# Substitutions in a minibinder against the molybdopterin synthase sulfur carrier subunit

The target was the molybdopterin synthase sulfur carrier subunit from Actinomycetes.

Target sequence: MAGSQLTVRYFAAARAAAGTGEETVEATGSVDELVDVLVAVHGERLAHVLKVASFLVDGTAWHDHQAPLPAGVTVDVLPPFAGG

Starting binder sequence: SPANKRKLKKVLRRVIKFVSDQPGLAELLSTILGQVDGMSNQNAADLAEFLILILEAQKKKGPEEAEKERLKAELRELVEAFEAEVAEERARAQ

Backbone model:
């Protein structure tokens, strides 16, 4: 019954805003909850990026940000790549 | 460089075909394909790394596994190429 974790990977502007390409966080119940945690840790620069990002969960497009998020998954944060 | 972006687009088209059984992912990648020409070199490198990770998550057998590994190898070369261009840009900016 140890606490479970997620791996978060950041790309493009999200990597710059987070200051890292990868981190481990305590598991959350949804992507929306994960976003709240990441904003609390990294601040408003990442918050702005996350508003326009797409998310993959274990390599699969994850469109419903309120859907139950399994523990132990890897979440990829993909902002728009152009327009920089 | 335009040459490296052309290579990235060719590889991305092959990745899109590779994941065509996942319409949501294929659609996202098709949108990204349209963005390649406007990408910075850093963002192009990031995209190439992302595509490697997508391919690693795909479970395939036989000939499809070999194609997955070929795509990953081509993408690793592109990561290095775009990272070299980023380094060159930084040198010129100083």
């Amino acid at each position: 019954m140890a606490g479970s974790q997620l791996t978060v990977r950041y790309f493009a502007a999200a990597r710059a805003a987070a200051g890292t390409g990868e981190e481990t966080v305590e598991a959350t119940g949804s992507v929306d909850e994960l976003v709240d945690v990441l904003v609390a840790v990294h601040g408003e620069r990442l918050a702005h990026v996350l508003k326009v990002a797409s998310f993959l969960v274990d390599g699969t497009a994850w469109h419903d940000h309120q859907a139950p998020l399994p523990a132990g998954v890897t979440v990829d944060v993909l902002p728009p790549f152009a327009g920089g | 460089s335009p040459a490296n972006k052309r290579k990235l687009k060719k590889v991305l088209r092959r990745v899109i075909k590779f994941v065509s059984d996942q319409p949501g992912l294929a659609e996202l990648l098709s949108t990204i394909l349209g963005q390649v020409d406007g990408m910075s070199n850093q963002n192009a490198a990031d995209l190439a790394e992302f595509l490697i990770l997508i391919l690693e998550a795909q479970k395939k057998k036989g000939p499809e596994e070999a194609e997955k590994e070929r795509l990953k190898a081509e993408l690793r070369e592109l990561v290095e190429a775009f990272e070299a261009e980023v380094a060159e840009e930084r040198a010129r900016a100083q």

All structures and outcomes here came from computed predictions of the interface, not from measurements.

## Design 1: Q35Y

Q35Y gave lower predicted affinity than the starting design. Gln35, in the binder's helix 2, had hydrogen-bonded to the backbone of target Phe81 and rested against Ala82. The variant could not be placed reliably on the target, perhaps because a rigid ring cannot reproduce the bonding geometry of a flexible amide. The starting design remained the incumbent.

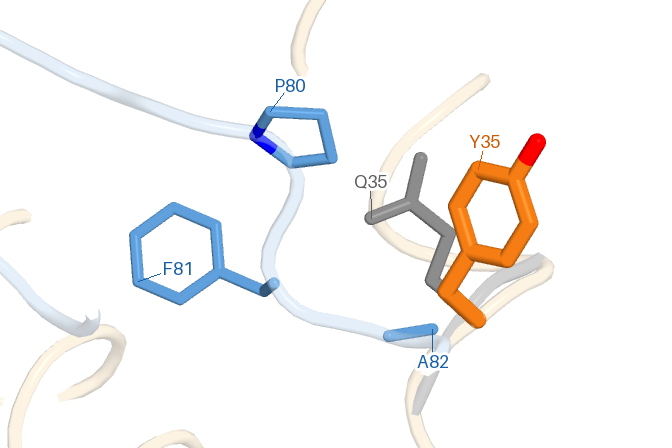
Q35Y, laid onto the earlier design's pose, with the old side chain in gray, the new one in orange and target Pro80, Phe81 and Ala82 in blue. Throughout, dashed lines are the polar contacts of just the one model drawn; the description keeps to bonds found in a majority of the models.

## Design 2: D46I and L53S

With D46I and L53S, both in helix 3, predicted affinity was about the same. Binder Asp46 had formed a salt bridge with target Arg15 and a hydrogen bond to the Ala12 backbone, whereas Ile46 simply lay against Phe11, Ala12 and Arg15. Binder Leu53 had contacted target Arg9 and Phe11, whereas Ser53 hydrogen-bonded to Arg9. These opposite trades between polar bonding and packing may have offset each other. Neither substitution was kept.

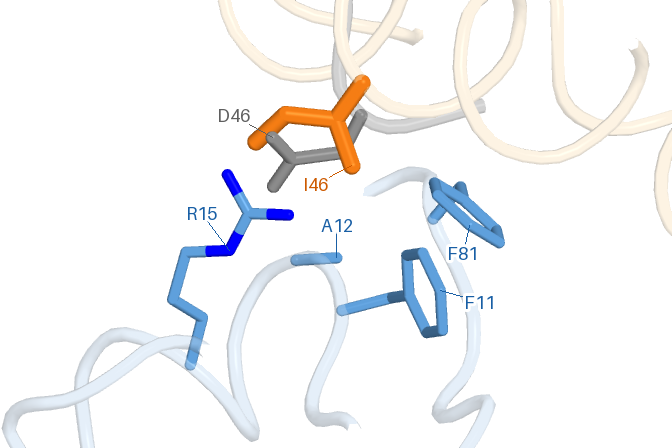
D46I beside target Phe11, Ala12, Arg15 and Phe81.

## Design 3: L28I

L28I improved the modelled interface greatly. In helix 2, binder Leu28 had touched Ser54 and Leu56 on a target strand. Ile28 kept Ser54 and exchanged Leu56 for the loop residue Ala61. The two side chains are equal in size, so the gain probably reflected shape, with isoleucine's branch near the backbone fitting this surface better. This design became the incumbent.

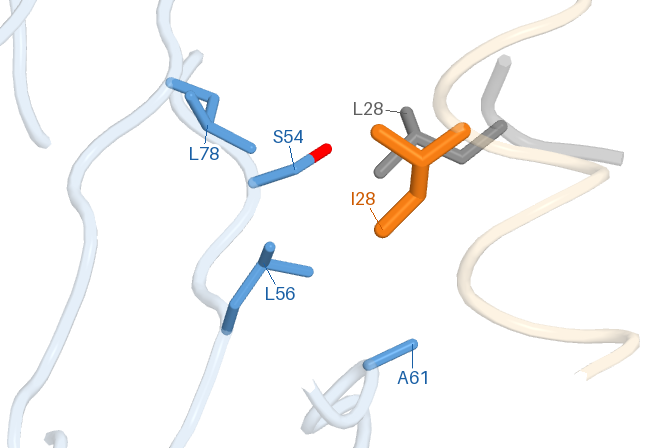
L28I with target Ser54, Leu56, Ala61 and Leu78.

## Design 4: Q35Y

Q35Y, now made alongside Ile28, gave much lower predicted affinity. In the incumbent, binder Gln35 still bonded to the backbone of target Phe81 and touched Ala82, and the tyrosine variant again had no dependable binding mode. The change at position 28 had apparently not made tyrosine any more tolerable, and Gln35 stayed.

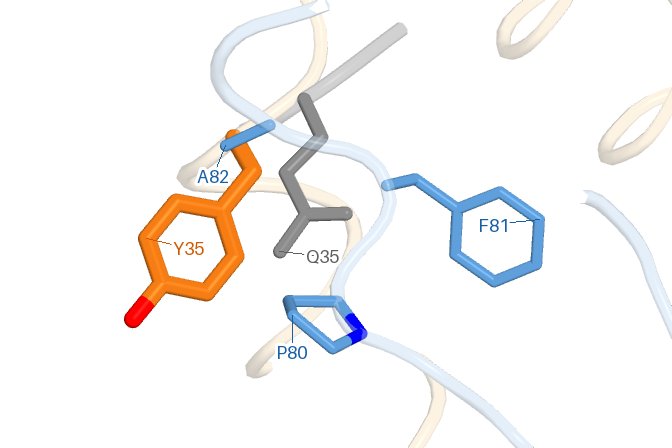
Q35Y near target Pro80, Phe81 and Ala82.

## Design 5: D46Y

The modelled interface deteriorated sharply with D46Y. Tyrosine removed the carboxylate through which binder Asp46 engaged target Arg15 and the Ala12 backbone, and the new complex was too uncertain to interpret. Lost charge may not have been the whole cause, since isoleucine had been tolerated here in the company of L53S. The bulk of the ring plausibly mattered too. Asp46 was retained.

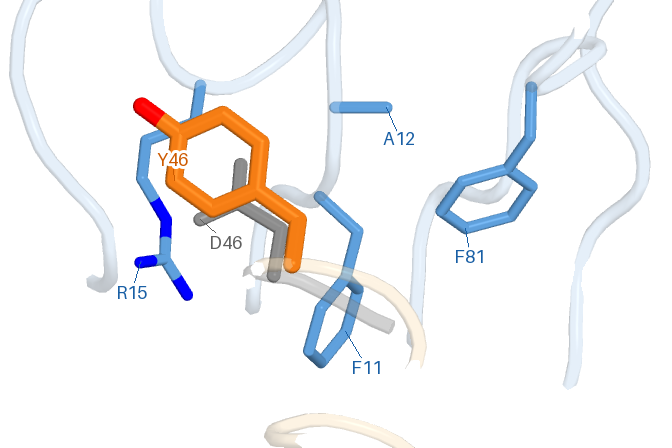
D46Y with target Phe11, Ala12, Arg15 and Phe81.

## Design 6: M39W

Predicted affinity was far lower with M39W. Met39, in the binder loop between helices 2 and 3, had leaned on target Phe81. Methionine can bend around an aromatic ring, while the large, stiff indole of tryptophan may not have fitted, although no reliable placement was available to show this. The substitution was dropped.

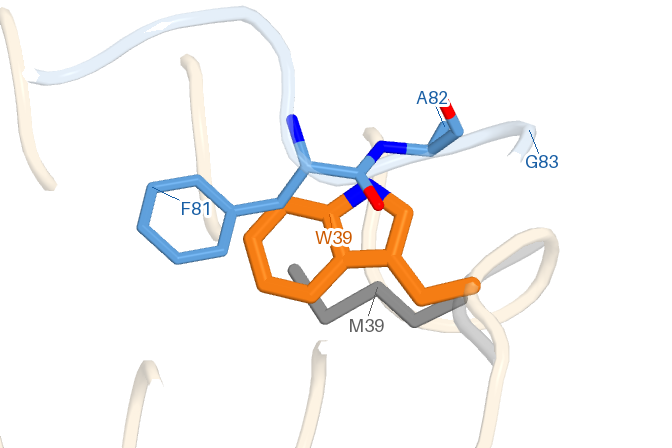
M39W, laid onto the earlier design's pose, near target Phe81, Ala82 and Gly83.

## Design 7: I32R and G38A

Together, I32R and G38A in helix 2 lowered predicted affinity. Binder Arg32 kept the contact that Ile32 had made with target Phe81, touched Leu78, and hydrogen-bonded to the backbones of Leu78 and Pro79. Binder Gly38 had shared a backbone hydrogen bond with target Gly83, but Ala38 only grazed Ala82 and Gly83. Elsewhere, binder Gln35 gained a bond to the target Ala82 backbone, and binder Leu25 lost touch with target Leu56. The new bonds may not have repaid these losses and the cost of placing a charge among nonpolar groups. Neither substitution could be blamed alone, and both were discarded.

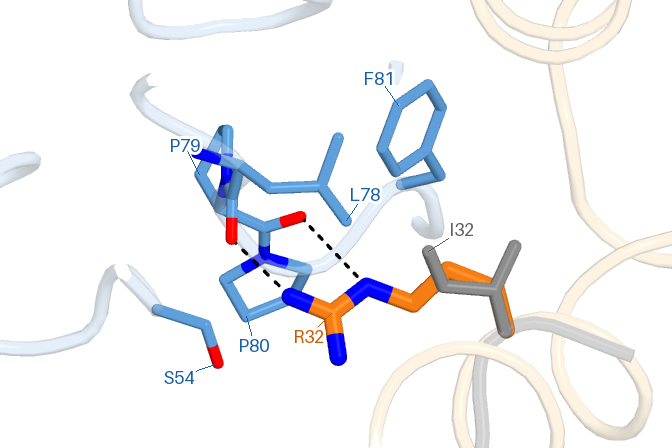
I32R among target Ser54, Leu78, Pro79, Pro80 and Phe81.

## Design 8: N43Y and L47Y

N43Y with L47Y caused a large deterioration in the modelled interface. In helix 3, binder Asn43 had hydrogen-bonded to the backbone of target Phe81 and touched Ala12 and Gly84, while binder Leu47 sat against Phe81. Two tyrosines a helical turn apart may have crowded that residue, but the variant's position was too uncertain to tell. The incumbent stood.

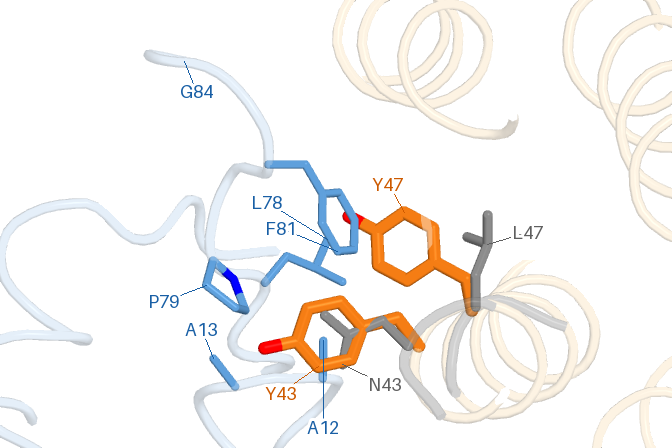
N43Y and L47Y with target Ala12, Ala13, Leu78, Pro79, Phe81 and Gly84.

## Design 9: F50I

F50I left the modelled interface about as good as before. In helix 3, binder Phe50 had spanned target Phe11, Leu56, Asp76 and Leu78. Ile50 kept Phe11 and Leu78, gave up the others and reached Phe81. The aromatic ring therefore seemed dispensable, but isoleucine offered no clear advantage and was not carried forward.

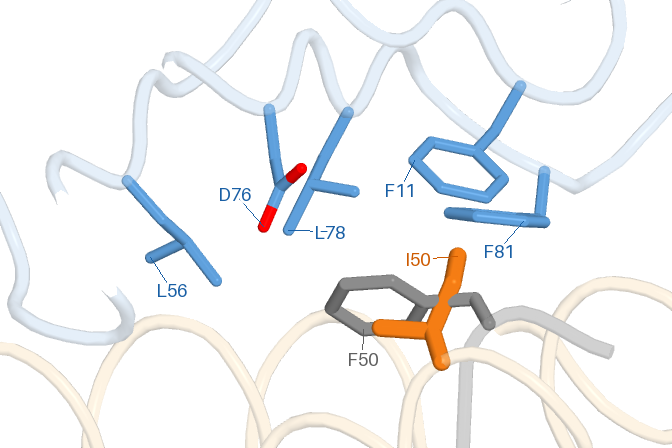
F50I facing target Phe11, Leu56, Asp76, Leu78 and Phe81.

## Design 10: I32V and L53I

Predicted affinity fell steeply with I32V and L53I. Binder Ile32 had contacted target Phe81, and binder Leu53 had lain across target Arg9 and Phe11. No trustworthy complex emerged for the variant. Although both substitutions were conservative, valine shortens one side chain and isoleucine moves the branch of the other, and either might have spoiled a close fit. Both were dropped.

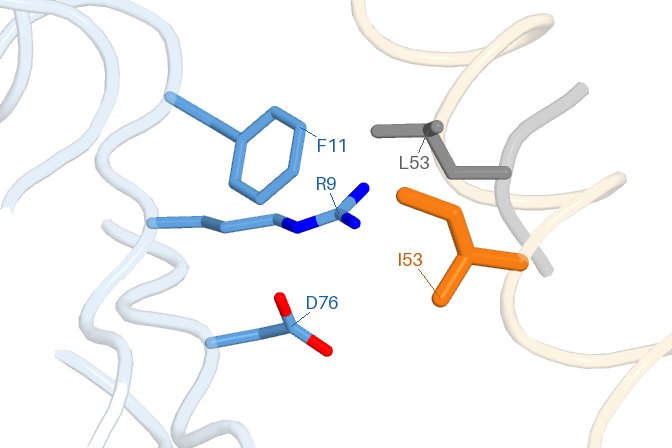
L53I beside target Arg9, Phe11 and Asp76.

## Design 11: I32F and G38W

I32F and G38W made no appreciable difference to predicted affinity. Binder Phe32 met target Phe81 as isoleucine had, and binder Trp38 preserved glycine's backbone hydrogen bond with target Gly83. Binder Gln35 also gained a bond to the target Ala82 backbone. Position 38 thus did not strictly require glycine, and the larger residues were perhaps tolerated because the existing contacts survived. The incumbent was unchanged.

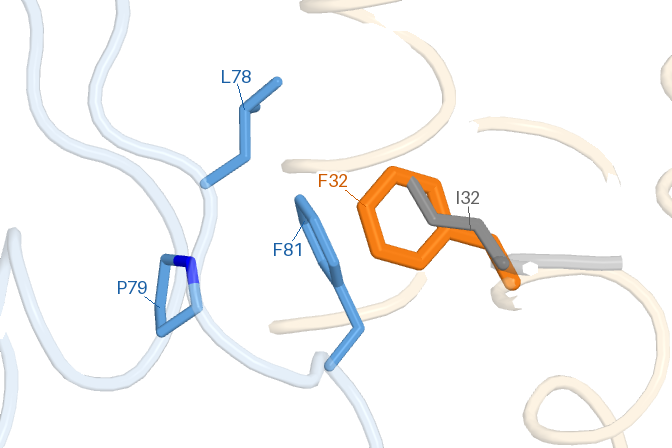
I32F with target Leu78, Pro79 and Phe81.

## Design 12: D46N and E49P

With D46N and E49P, the modelled interface deteriorated severely. Asparagine lacks the charge that had paired binder Asp46 with target Arg15. Binder Glu49 had no consistent target contact in the incumbent, but proline cannot donate a backbone hydrogen bond and may have distorted helix 3. The variant had no well-defined placement, the two effects could not be separated, and neither substitution was kept.

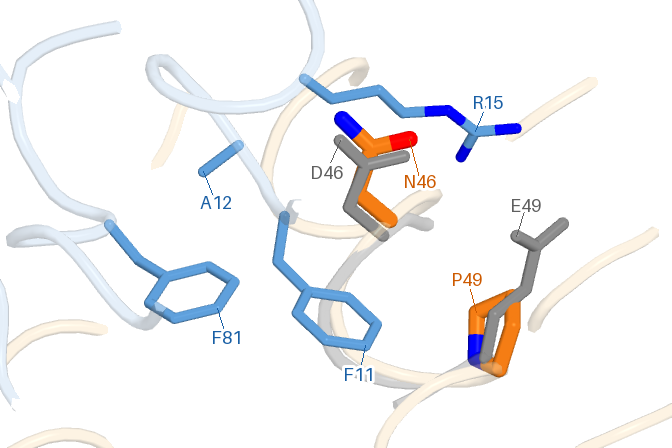
D46N and E49P, laid onto the earlier design's pose, near target Phe11, Ala12, Arg15 and Phe81.

## Design 13: N43M

N43M resulted in much lower predicted affinity. Methionine has no amide to replace the hydrogen bond from binder Asn43 to the target Phe81 backbone, and the variant's own contacts could not be established. Taken with design 8, this suggested that the site beside target Ala12 and Gly84 suited a short polar side chain. Asn43 stayed.

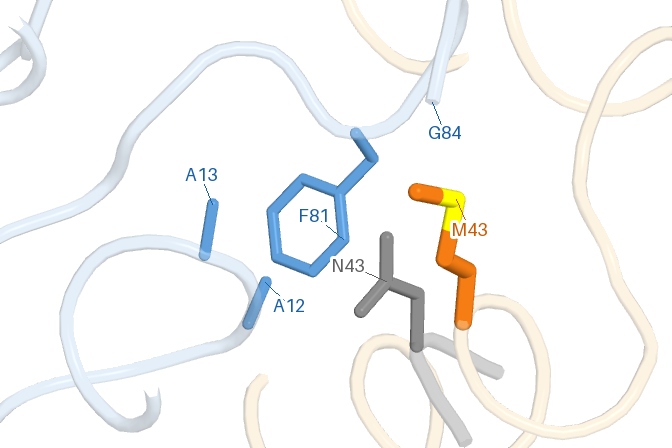
N43M among target Ala12, Ala13, Phe81 and Gly84.

## Design 14: I28V

The modelled interface deteriorated with I28V. Binder Val28 touched target Leu56 and lost isoleucine's contacts with Ser54 and Ala61. Valine branches like isoleucine but is a carbon smaller, while leucine has the same size and a different branch point, so the position appeared to favor both reach and early branching. Ile28 was retained.

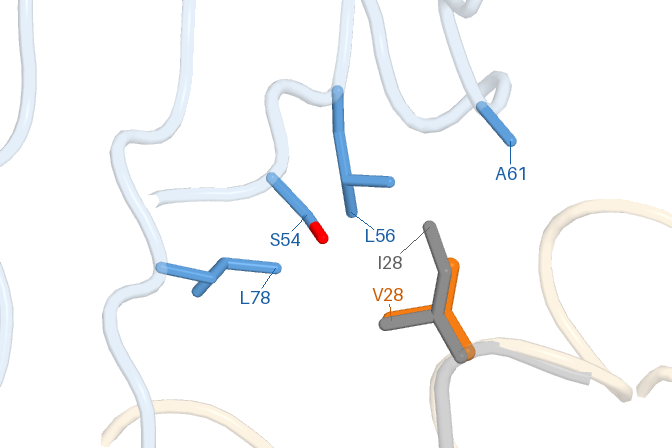
I28V with target Ser54, Leu56, Ala61 and Leu78.

## Design 15: D46P and L47E

D46P combined with L47E gave far lower predicted affinity. Proline removed the binder carboxylate that had engaged target Arg15 and Ala12, and it risked kinking helix 3. Glutamate put a charge where binder Leu47 had met the nonpolar target Phe81. Either could explain why no convincing complex was predicted, and the incumbent stood.

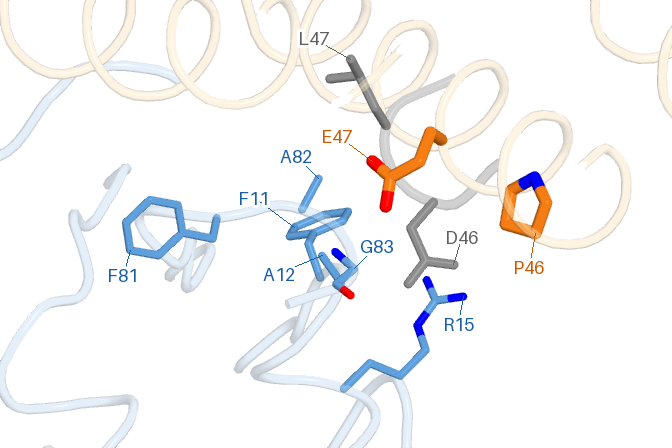
D46P and L47E near target Phe11, Ala12, Arg15, Phe81, Ala82 and Gly83.

## Design 16: F50A

Predicted affinity was much higher with F50A. Binder Ala50 touched only target Phe11, giving up phenylalanine's contacts with Leu56, Asp76 and Leu78, so the contacts alone did not explain the gain. Removing a ring from beside the charged Asp76 was unlikely to be enough, because Ile50 had also lost that contact without benefit. A very small side chain with a strong helical preference may instead have let helix 3 settle more comfortably on the target. This design became the incumbent.

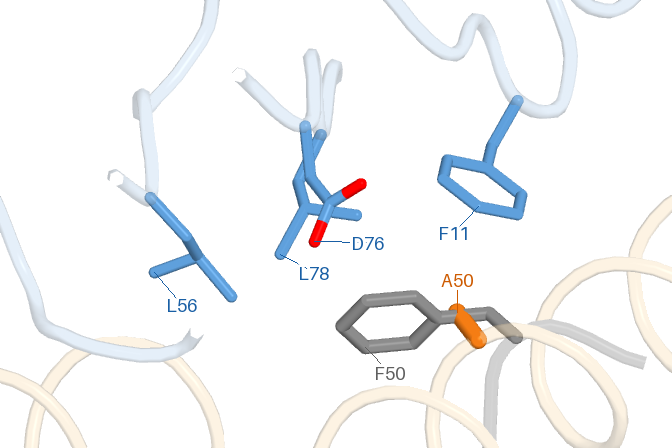
F50A facing target Phe11, Leu56, Asp76 and Leu78.

## Design 17: Q22D and L53F

Q22D and L53F together improved the modelled interface. In a binder loop, Gln22 had only brushed target Gly59 and Thr60, whereas Asp22 hydrogen-bonded to the Ala61 backbone. Binder Phe53 kept leucine's partners, target Arg9 and Phe11, and an aromatic ring can pair well with both arginine and another ring. Meanwhile, binder Ile28 lost its contact with target Ala61, which suggested that this contact was not essential. The gain could have come from either substitution or both, and both passed into the new incumbent.

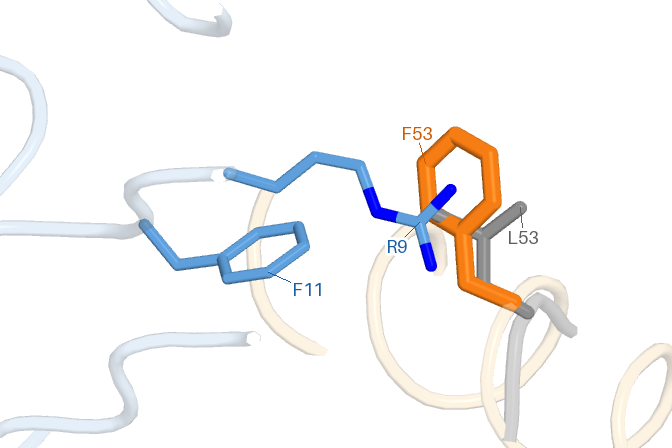
L53F beside target Arg9 and Phe11.

## Design 18: A50F and Q58L

A50F with Q58L lowered predicted affinity greatly. Binder Phe50 again reached target Leu56, Asp76 and Leu78 as well as Phe11, and binder Asn43 gained packing against target Phe81. In a binder loop, Gln58 had hydrogen-bonded to the target Gly59 backbone, whereas Leu58 made no lasting contact. Design 16 pointed to the restored bulk at position 50 as a likely cause, though the lost bond may have contributed. Neither substitution was kept.

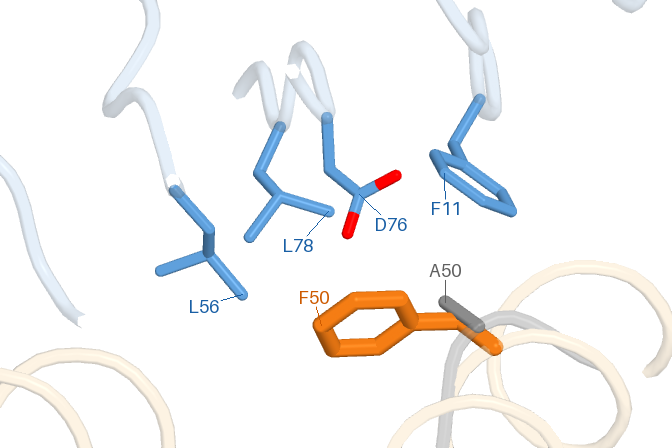
A50F with target Phe11, Leu56, Asp76 and Leu78.

## The final design: Q22D, L28I, F50A and L53F

Design 17 was the best overall. It had a confidently modelled interface and much higher predicted affinity than the starting design.

Final binder sequence: SPANKRKLKKVLRRVIKFVSDDPGLAEILSTILGQVDGMSNQNAADLAEALIFILEAQKKKGPEEAEKERLKAELRELVEAFEAEVAEERARAQ

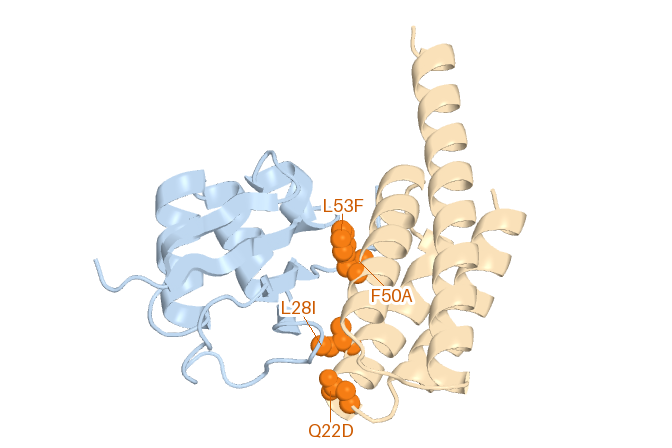
The whole final complex, with the target in pale blue, the binder in pale orange and the side chains that differ from the start as orange spheres.

## What the predictions favored

The predictions favored a binder that surrounded target Phe81 with nonpolar side chains, supplied by Ile32, Met39 and Leu47, while hydrogen-bonding to the nearby target backbone. The amides of binder Gln35 and Asn43 bonded to the backbone of Phe81, and the backbones of binder Gly38 and Ser40 paired with target Gly83. The acidic binder residues Asp46 and Glu49 formed salt bridges with target Arg15, although the Glu49 bridge was not present in every incumbent.

Along the target's strands, fit seemed to matter more than the amount of contact. The preferred binder had isoleucine at 28 against target Ser54, a small alanine at 50 against target Phe11, and the nonpolar Leu25 and Ile54 against target Leu56. An aromatic Phe53 over target Arg9 and Phe11 was favored jointly with Asp22, which bonded to a target loop backbone, as did binder Gln58.

The predictions argued against tyrosine at binder positions 35 and 46, tryptophan at 39, methionine at 43, leucine or valine at 28, and bulk at 50. Proline in helix 3, a charge at 32 or 47, and the combinations N43Y with L47Y and I32V with L53I also fared poorly, though that evidence came only from paired substitutions.